The target was a bacterial DUF6036 domain-containing protein.

Target sequence: MRTRNPSLPADFVDLLAAFADADVRYLVVGGYAVGFHDRPRTTKDLDLFLDADRENMRRACDALRMFGVPESIVVDLDAATPEEIVWLGVPPLRVDFLQSMKGASFGDAWERRVVAEWEGVSVNIVSLDDLIEAKRAAGRPQDLVDMQNLERARLLRGG

Starting minibinder sequence: RLVYAEDPELGPLKAADGEPVPARRFRIVDDDDNDDPDTVTVRYVSRRTGETVTQRVPYEDVSF

Predicted complex (target, then binder):
């Protein structure tokens, strides 16, 4: 058993709970997903891959408004193209919203997702296989290090 | 508490030289000329000038 409940900033927990309450479809990707599948590590950002479906984006934007996010930022998210990343907050409490991921469509990644409980909130996490493929496709040296570590983690689960 | 930076010069992205990147939205682009593993090339519309900018930012500031 390699999975852990990470220690998250309370604001991240509250955001994930707000999305759960609003039935927003998202997948945790990036550093927190790497930490979930490999081993915990320090990361500054919460990276959320959103279903770009217009109804889901409406739910996400409404949830952010109720959370207290300024309208100018919500409008930026609503107007963003699938290739654009929209950020919220400032380090060390930064959230990144993506509408695309290399290697998988949202719908396929959603069906393969891992559901975990973090701080009492049910969270949706990208699968190990999809995360490996995203890192391979991104291809920068640091991505390939993550990929290799995730591949090792996958092998150990199979062994 | 999660802090909301509405001033575009207070965004979370910094250029490699530490200068603020005035963007709320950005895309990561391929840059075959970038051989620095510590940076990623991004494209955005500057909130300061309205112009499309392509520049390098530290890898740790751009996650996926």
């Amino acid at each position: 058993m390699r999975t852990r409940n990470p220690s998250l900033p309370a604001d991240f927990v509250d955001l994930l709970a707000a999305f759960a309450d609003a039935d927003v479809r998202y997948l945790v990707v990036g550093g927190y997903a790497v930490g979930f599948h490999d081993r915990p590590r320090t990361t500054k950002d919460l990276d959320l891959f959103l279903d770009a479906d217009r109804e889901n984006m409406r739910r996400a934007c409404d949830a952010l408004r109720m959370f207290g996010v300024p309208e100018s930022i919500v409008v930026d998210l609503d107007a963003a193209t699938p290739e654009e990343i929209v950020w919220l907050g400032v380090p060390p409490l930064r959230v990144d919203f993506l509408q695309s991921m290399k290697g998988a469509s949202f719908g396929d990644a959603w069906e393969r997702r891992v559901v975990a409980e973090w701080e009492g909130v049910s969270v949706n996490i990208v699968s190990l296989d999809d995360l490996i493929e995203a890192k391979r496709a991104a291809g920068r040296p640091q991505d390939l290090v993550d990929m290799q570590n995730l591949e090792r983690a996958r092998l150990l689960r199979g062994g | 508490r999660l802090v909301y930076a509405e001033d575009p010069e207070l965004g979370p992205l910094k250029a490699a030289d530490g200068e603020p990147v005035p963007a709320r939205r950005f895309r990561i682009v391929d840059d075959d000329d970038n051989d620095d593993p510590d940076t990623v090339t991004v494209r955005y519309v500057s909130r300061r000038t309205g112009e499309t900018v392509t520049q390098r930012v530290p890898y740790e500031d751009v996650s996926f």

All structures and binding outcomes described here came from computed models of the complex, and none was measured.

## Step 1: D61L

The swap D61L replaced a binder loop aspartate whose backbone was hydrogen-bonded to target Arg94. Predicted affinity was far higher than that of the starting design, and the swap was kept.

Leu61 made the same backbone bond. Elsewhere, binder Pro12 reached target Pro91, while binder Arg24 gained contact with target Val86 and a hydrogen bond to the backbone of target Trp87. Removing the charge may have helped the binder settle, but the contacts at position 61 did not explain the gain.

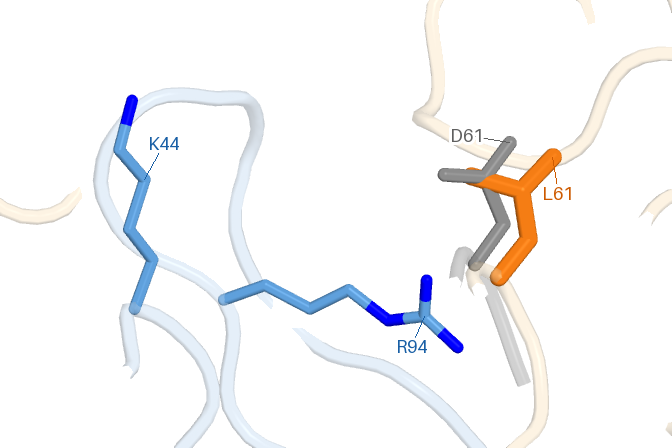
The D61L site, with the old side chain in gray, the new one in orange, and target Lys44 and Arg94 in blue. These views use one predicted model apiece and draw its polar contacts as dashes; a bond that most other predictions lack is treated as absent in the text.

## Step 2: Y4F

Y4F removed the hydroxyl from binder Tyr4, a loop residue lying against target Gly68, Val69, Pro70 and Leu88. In the modelled complex this was an affinity-enhancing change, and it was carried forward.

Phe4 retained those neighbours and added target Phe67, while binder Leu2 reached target Phe12. This largely nonpolar patch probably suited a ring with no hydroxyl to strip of water.

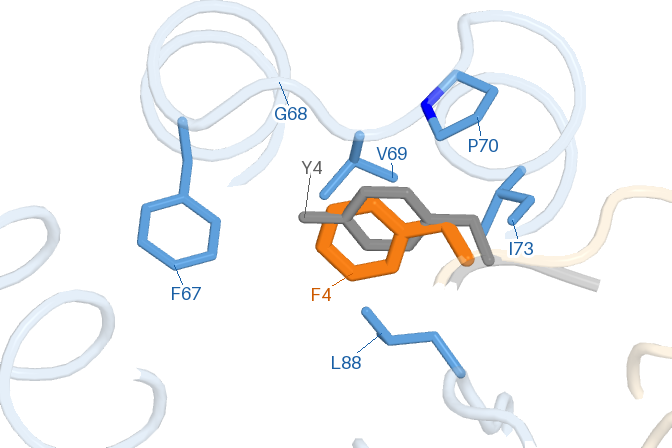
Y4F among target Phe67, Gly68, Val69, Pro70, Ile73 and Leu88.

## Step 3: R24I

Binder Arg24, in a loop, touched target Ile73, Asp76, Val86 and Trp87, bonding to the last through both backbone and side chain. With R24I in place, the binder was predicted to bind far more loosely, and the swap was dropped.

Ile24 preserved the backbone pairing but lost the side-chain hydrogen bond and the contact with target Val86. A short, branched hydrocarbon apparently could not replace arginine's reach and polar tip.

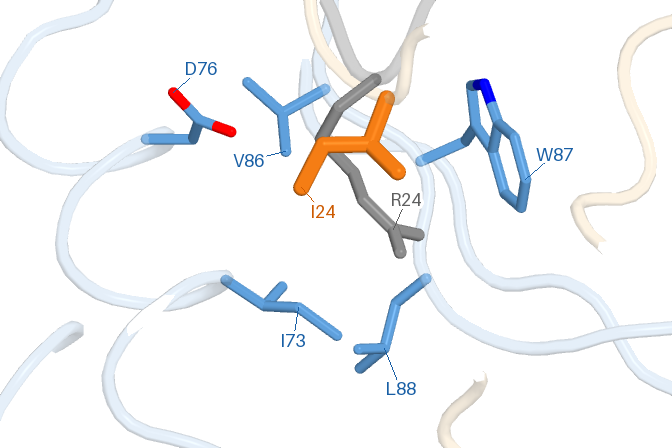
R24I beside target Ile73, Asp76, Val86, Trp87 and Leu88.

## Step 4: F64M

F64M changed the binder's last residue, which rested on target Asp47, Ile85, Asp96 and Leu98 and bonded through its backbone to target Lys135. The prediction classed it as strongly affinity-reducing, so Phe64 stayed.

Met64 lost the hydrogen bond and only grazed target Gly30, Asp47, Lys135 and Arg140. Its flexible side chain may have been unable to keep the terminus seated.

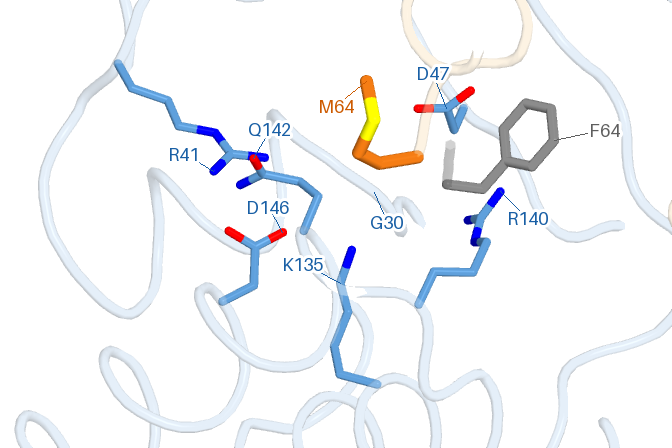
F64M with target residues including Gly30, Asp47, Lys135 and Arg140.

## Step 5: L10E/F26Y

L10E/F26Y altered two binder sites. Leu10, in a loop, skimmed target Val90 and Pro91. Phe26, in the first strand, paired its backbone with target Ile85 and leaned on that residue and target Trp87. The computed verdict was stabilizing for binding, and both swaps joined the best design so far.

Glu10 remained peripheral, and Tyr26 kept the old contacts. Elsewhere, binder Ala5 met target Trp87, and the backbones of binder Phe4 and Pro37 bonded to target Gly89 and Gln142, respectively. The benefit may have been indirect, and neither swap could be credited alone.

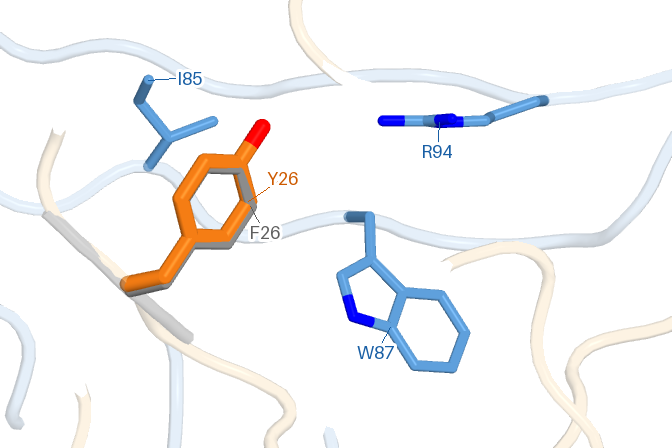
F26Y beside target Ile85, Trp87 and Arg94.

## Step 6: D38Y

D38Y replaced a binder loop aspartate that only brushed target Gln142. Predicted binding strength seemed about level with the best design so far, which was retained.

Tyr38 lay against target Pro141, but binder Pro37 and Tyr59 lost their interactions with target Gln142. The gain and losses may have cancelled.

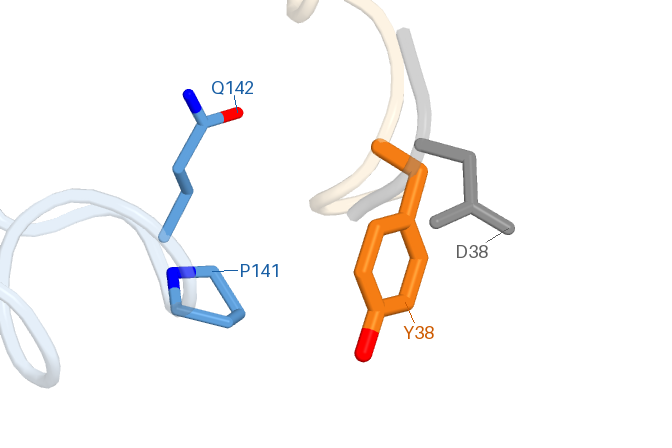
D38Y near target Pro141 and Gln142.

## Step 7: L2V/D30Y

L2V/D30Y changed two binder loop residues. Leu2 touched target Asp11, Leu88 and Leu93, with a backbone bond to the aspartate, while Asp30 grazed target Lys102. Modelled affinity appeared far lower than that of the best design so far, and the pair was discarded.

The binder shifted on the target. Val2 retained only a contact with target Asp11, and Tyr30 found no lasting partner. Shortening the leucine plausibly loosened a hydrophobic anchor, although the two effects were not separated.

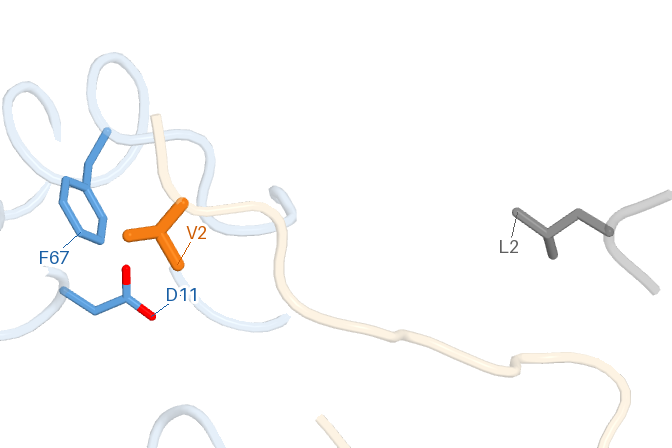
L2V near target Asp11 and Phe67, with the old binder laid onto the new pose.

## Step 8: A23Y/D30Q

A23Y/D30Q replaced binder Ala23, a loop residue whose backbone bonded to target Trp87, along with binder Asp30, near target Lys102. For the predicted complex this was a strongly affinity-reducing change, and neither swap was kept.

Tyr23 touched target Trp87 without the hydrogen bond, binder Leu13 lost contact with that tryptophan, and Gln30 made no consistent contact. Crowding around the tryptophan was one possible cause, though D30Q may also have contributed.

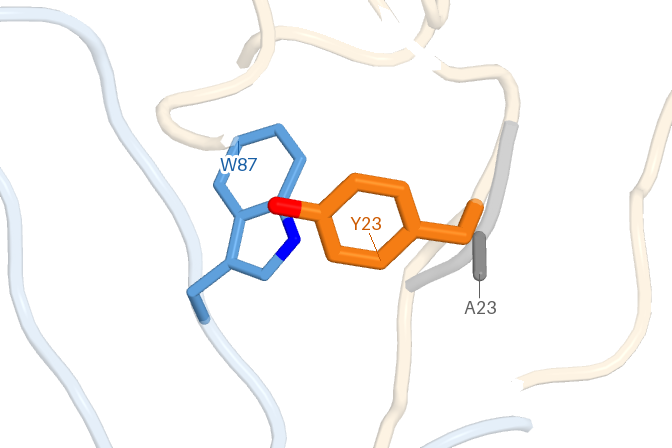
A23Y beside target Trp87.

## Step 9: R25A

Binder Arg25, in the first strand, formed salt bridges with target Asp76 and Glu84 and touched target Ala80 and Val86. Once R25A was made, the binder was expected to bind about as before, and the swap was not carried forward.

Ala25 touched only target Glu84. The salt bridges may have been worth little, as is common where water competes for charged groups, or new nonpolar contacts at binder Leu2 may have compensated.

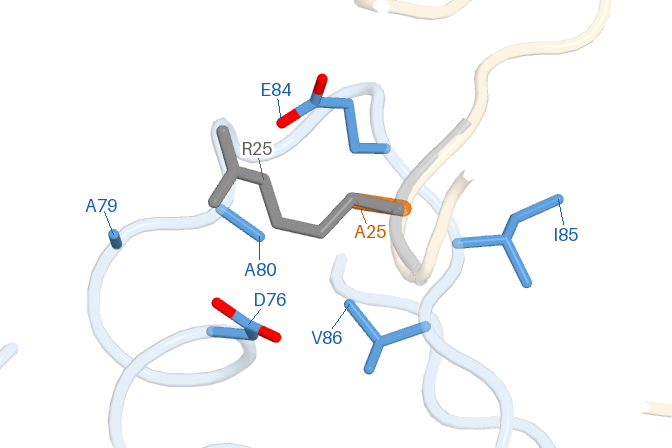
R25A with target Asp76, Ala79, Ala80, Glu84, Ile85 and Val86.

## Step 10: A5M/Y26I

A5M/Y26I changed two binder residues that met target Trp87: Ala5 in a loop, and Tyr26 in the first strand, which also lay on target Ile85. The pair was computed to be strongly affinity-reducing and was rejected.

Met5 had no stable contact. Ile26 kept the backbone pairing and the tryptophan contact but no longer nestled against target Ile85, and binder Glu6 lost its hold on target Pro70 and Ser72. Either added bulk at position 5 or the missing ring at 26 could have been responsible.

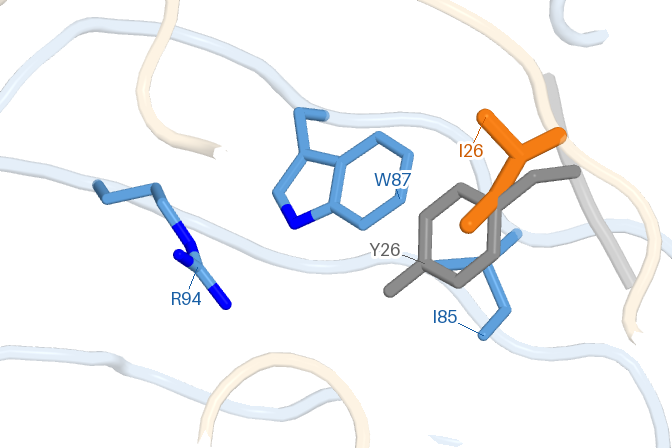
Y26I beside target Ile85, Trp87 and Arg94.

## Step 11: A23F

A23F alone replaced binder Ala23, whose backbone bonded to target Trp87. The predicted verdict was strongly destabilizing for binding, so alanine remained.

Phe23 kept the bond, but its ring gained no contact, and binder Pro12 parted from target Arg94. These small changes did not fully explain the loss. Together with the tyrosine variant, the result suggested that this loop accommodated bulk poorly.

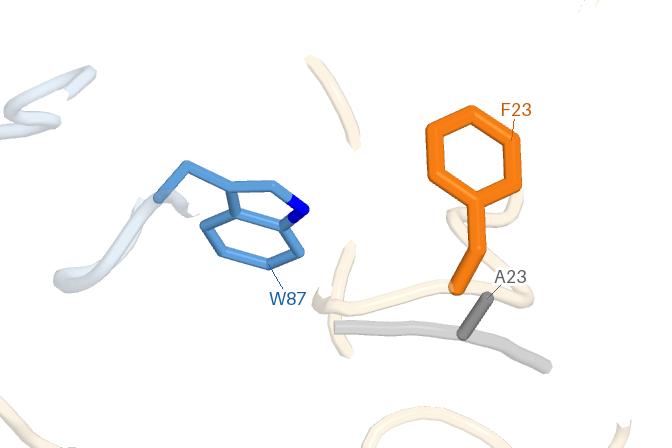
A23F next to target Trp87.

## Step 12: P12F/R25S

P12F/R25S replaced binder Pro12, a loop residue against target Trp87, Pro91 and Arg94, and binder Arg25, the salt-bridge partner of target Asp76 and Glu84. Computed binding strength seemed lower than for the best design so far, and the pair was set aside.

Phe12 spread along the target loop from Gly89 to Arg94, pairing backbones with Gly89 but leaving Trp87. Ser25 hydrogen-bonded to target Glu84. Since alanine had been tolerated at position 25, P12F was the likelier cause, perhaps through lost loop rigidity that broader contact could not repay.

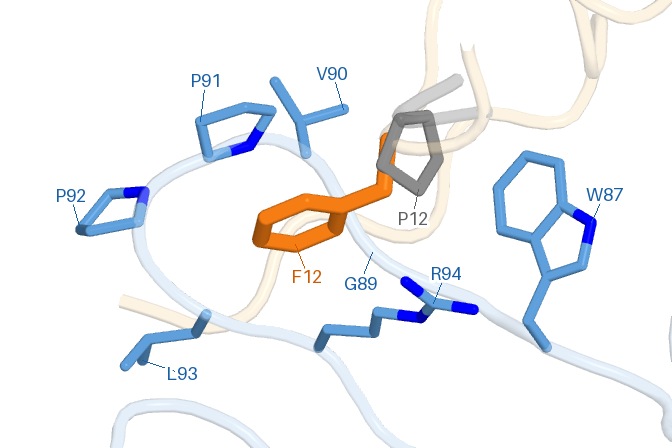
P12F with target Trp87 and the stretch from Gly89 to Arg94.

## Step 13: A23V/R24P

A23V/R24P changed adjacent binder residues that both bonded to target Trp87, with Arg24 also lying across target Ile73, Asp76 and Val86. Predicted affinity was far lower than that of the best design so far, which stood unchanged.

Both backbones still bonded to the tryptophan, but Pro24 lost the arginine's packing and side-chain hydrogen bond. As with R24I, that loss probably mattered, although valine's added bulk could have shared the blame.

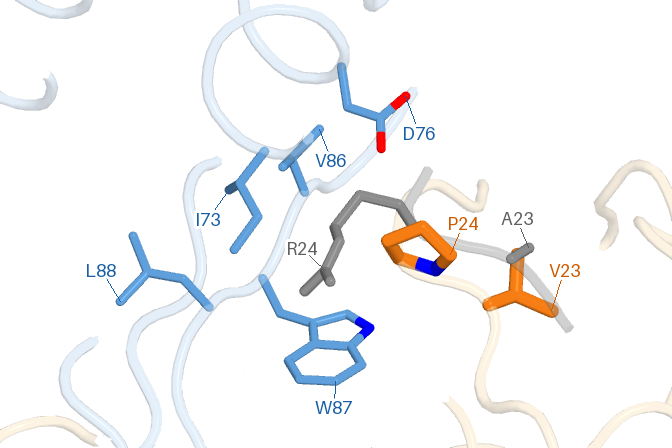
A23V/R24P beside target Ile73, Asp76, Val86, Trp87 and Leu88.

## Step 14: R25N

R25N put a neutral amide where binder Arg25 had bridged target Asp76 and Glu84. In the modelled complex the change was roughly affinity-neutral, and arginine was retained.

Asn25 hydrogen-bonded to target Glu84 and to the backbone of target Asp76. Like R25A, this suggested that positive charge was dispensable here.

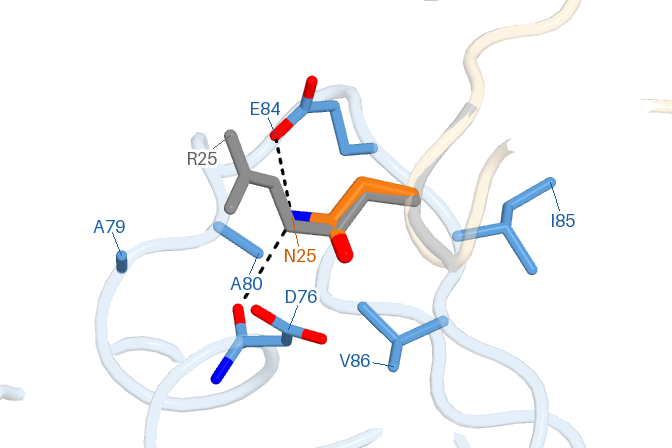
R25N with target Asp76, Ala79, Ala80, Glu84, Ile85 and Val86.

## Step 15: L13Y

Binder Leu13, in a loop, rested against target Trp87. With L13Y introduced, the binder was predicted to hold the target far more loosely, and the swap was dropped.

Tyr13 kept that contact, reached target Arg94 and hydrogen-bonded to target Asp96. The added contacts did not explain the outcome, though placing a larger ring among charged groups may have carried a steric or desolvation cost.

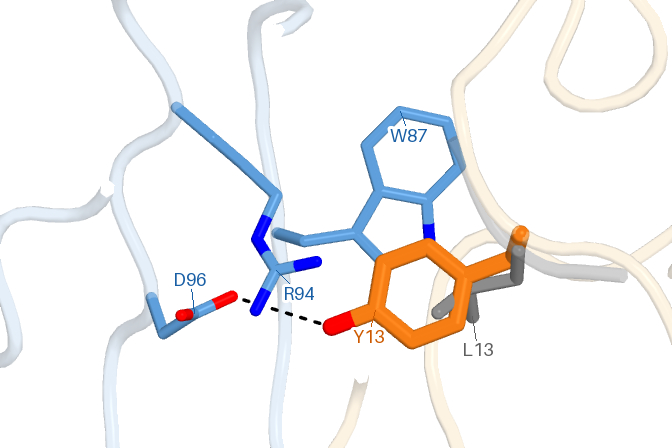
L13Y near target Trp87, Arg94 and Asp96.

## Step 16: F64L

F64L replaced the binder's terminal ring, then lying on target Asp47, Ile85 and Leu98. The prediction classed it as about affinity-neutral, and Phe64 stayed.

Leu64 lost target Ile85 but held the other contacts and the backbone bond to target Lys135. The contrast with methionine suggested that the site needed a hydrophobic group shaped to stay seated, whether aromatic or not.

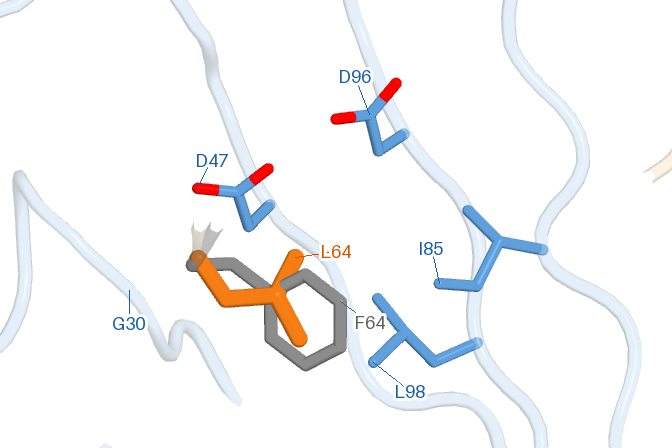
F64L among target Gly30, Asp47, Ile85, Asp96 and Leu98.

## Step 17: R27Y

R27Y changed a residue of the binder's first strand that touched target Glu83 and Glu84. The computed verdict was essentially neutral for binding, and the swap was not kept.

Tyr27 touched only target Glu84, while binder Asp30 gained a salt bridge to target Lys102. The arginine had formed no salt bridge with its acidic neighbours, which may explain why it was replaceable.

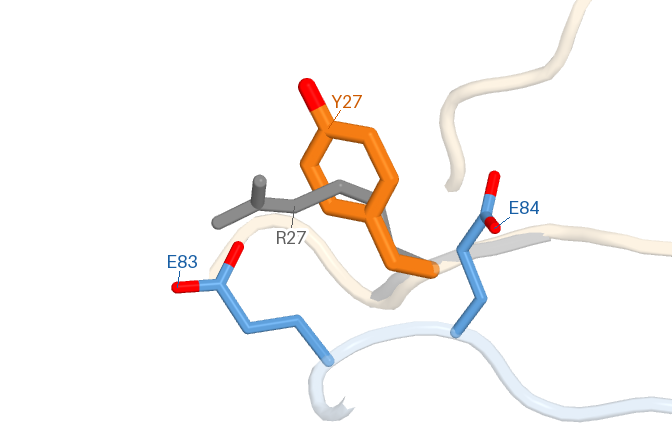
R27Y beside target Glu83 and Glu84.

## The resulting design

The best design overall carried Y4F/L10E/F26Y/D61L. It had a confidently modelled interface and was predicted to bind far better than the starting design.

Final sequence: RLVFAEDPEEGPLKAADGEPVPARRYRIVDDDDNDDPDTVTVRYVSRRTGETVTQRVPYELVSF

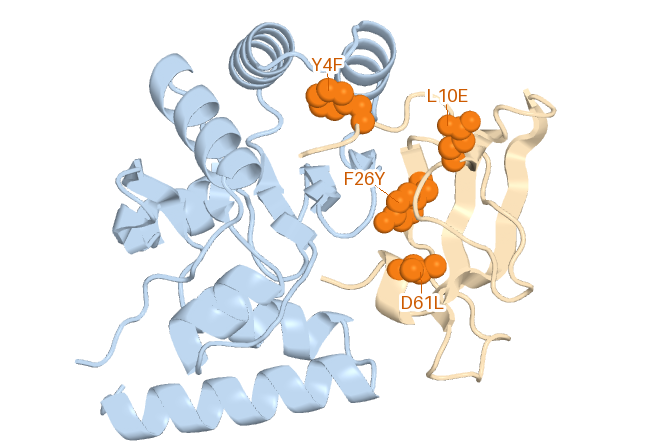
The whole final complex, with the target in pale blue, the binder in pale orange and the side chains that differ from the start as orange spheres.

The predictions favored a binder that paired backbones with the target strand at Ile85 and Trp87 and closely surrounded the tryptophan. On the binder, this meant a small alanine at 23, a long, hydrogen-bonding arginine at 24 and leucine at 13. Paired swaps gave less certain support to alanine at 5, proline at 12 and an aromatic ring at 26.

Toward the binder's ends, the models favored nonpolar side chains: phenylalanine at 4 against target Phe67 to Pro70, probably leucine at 2, leucine over aspartate at 61, and phenylalanine or leucine at 64 against target Leu98. Binder positions 25, 27 and 38 tolerated the single swaps tried, without gain. The predictions argued against methionine at 64, against giving up arginine at 24, and against larger rings at 13, 23 and probably 12, even where such a ring added contacts.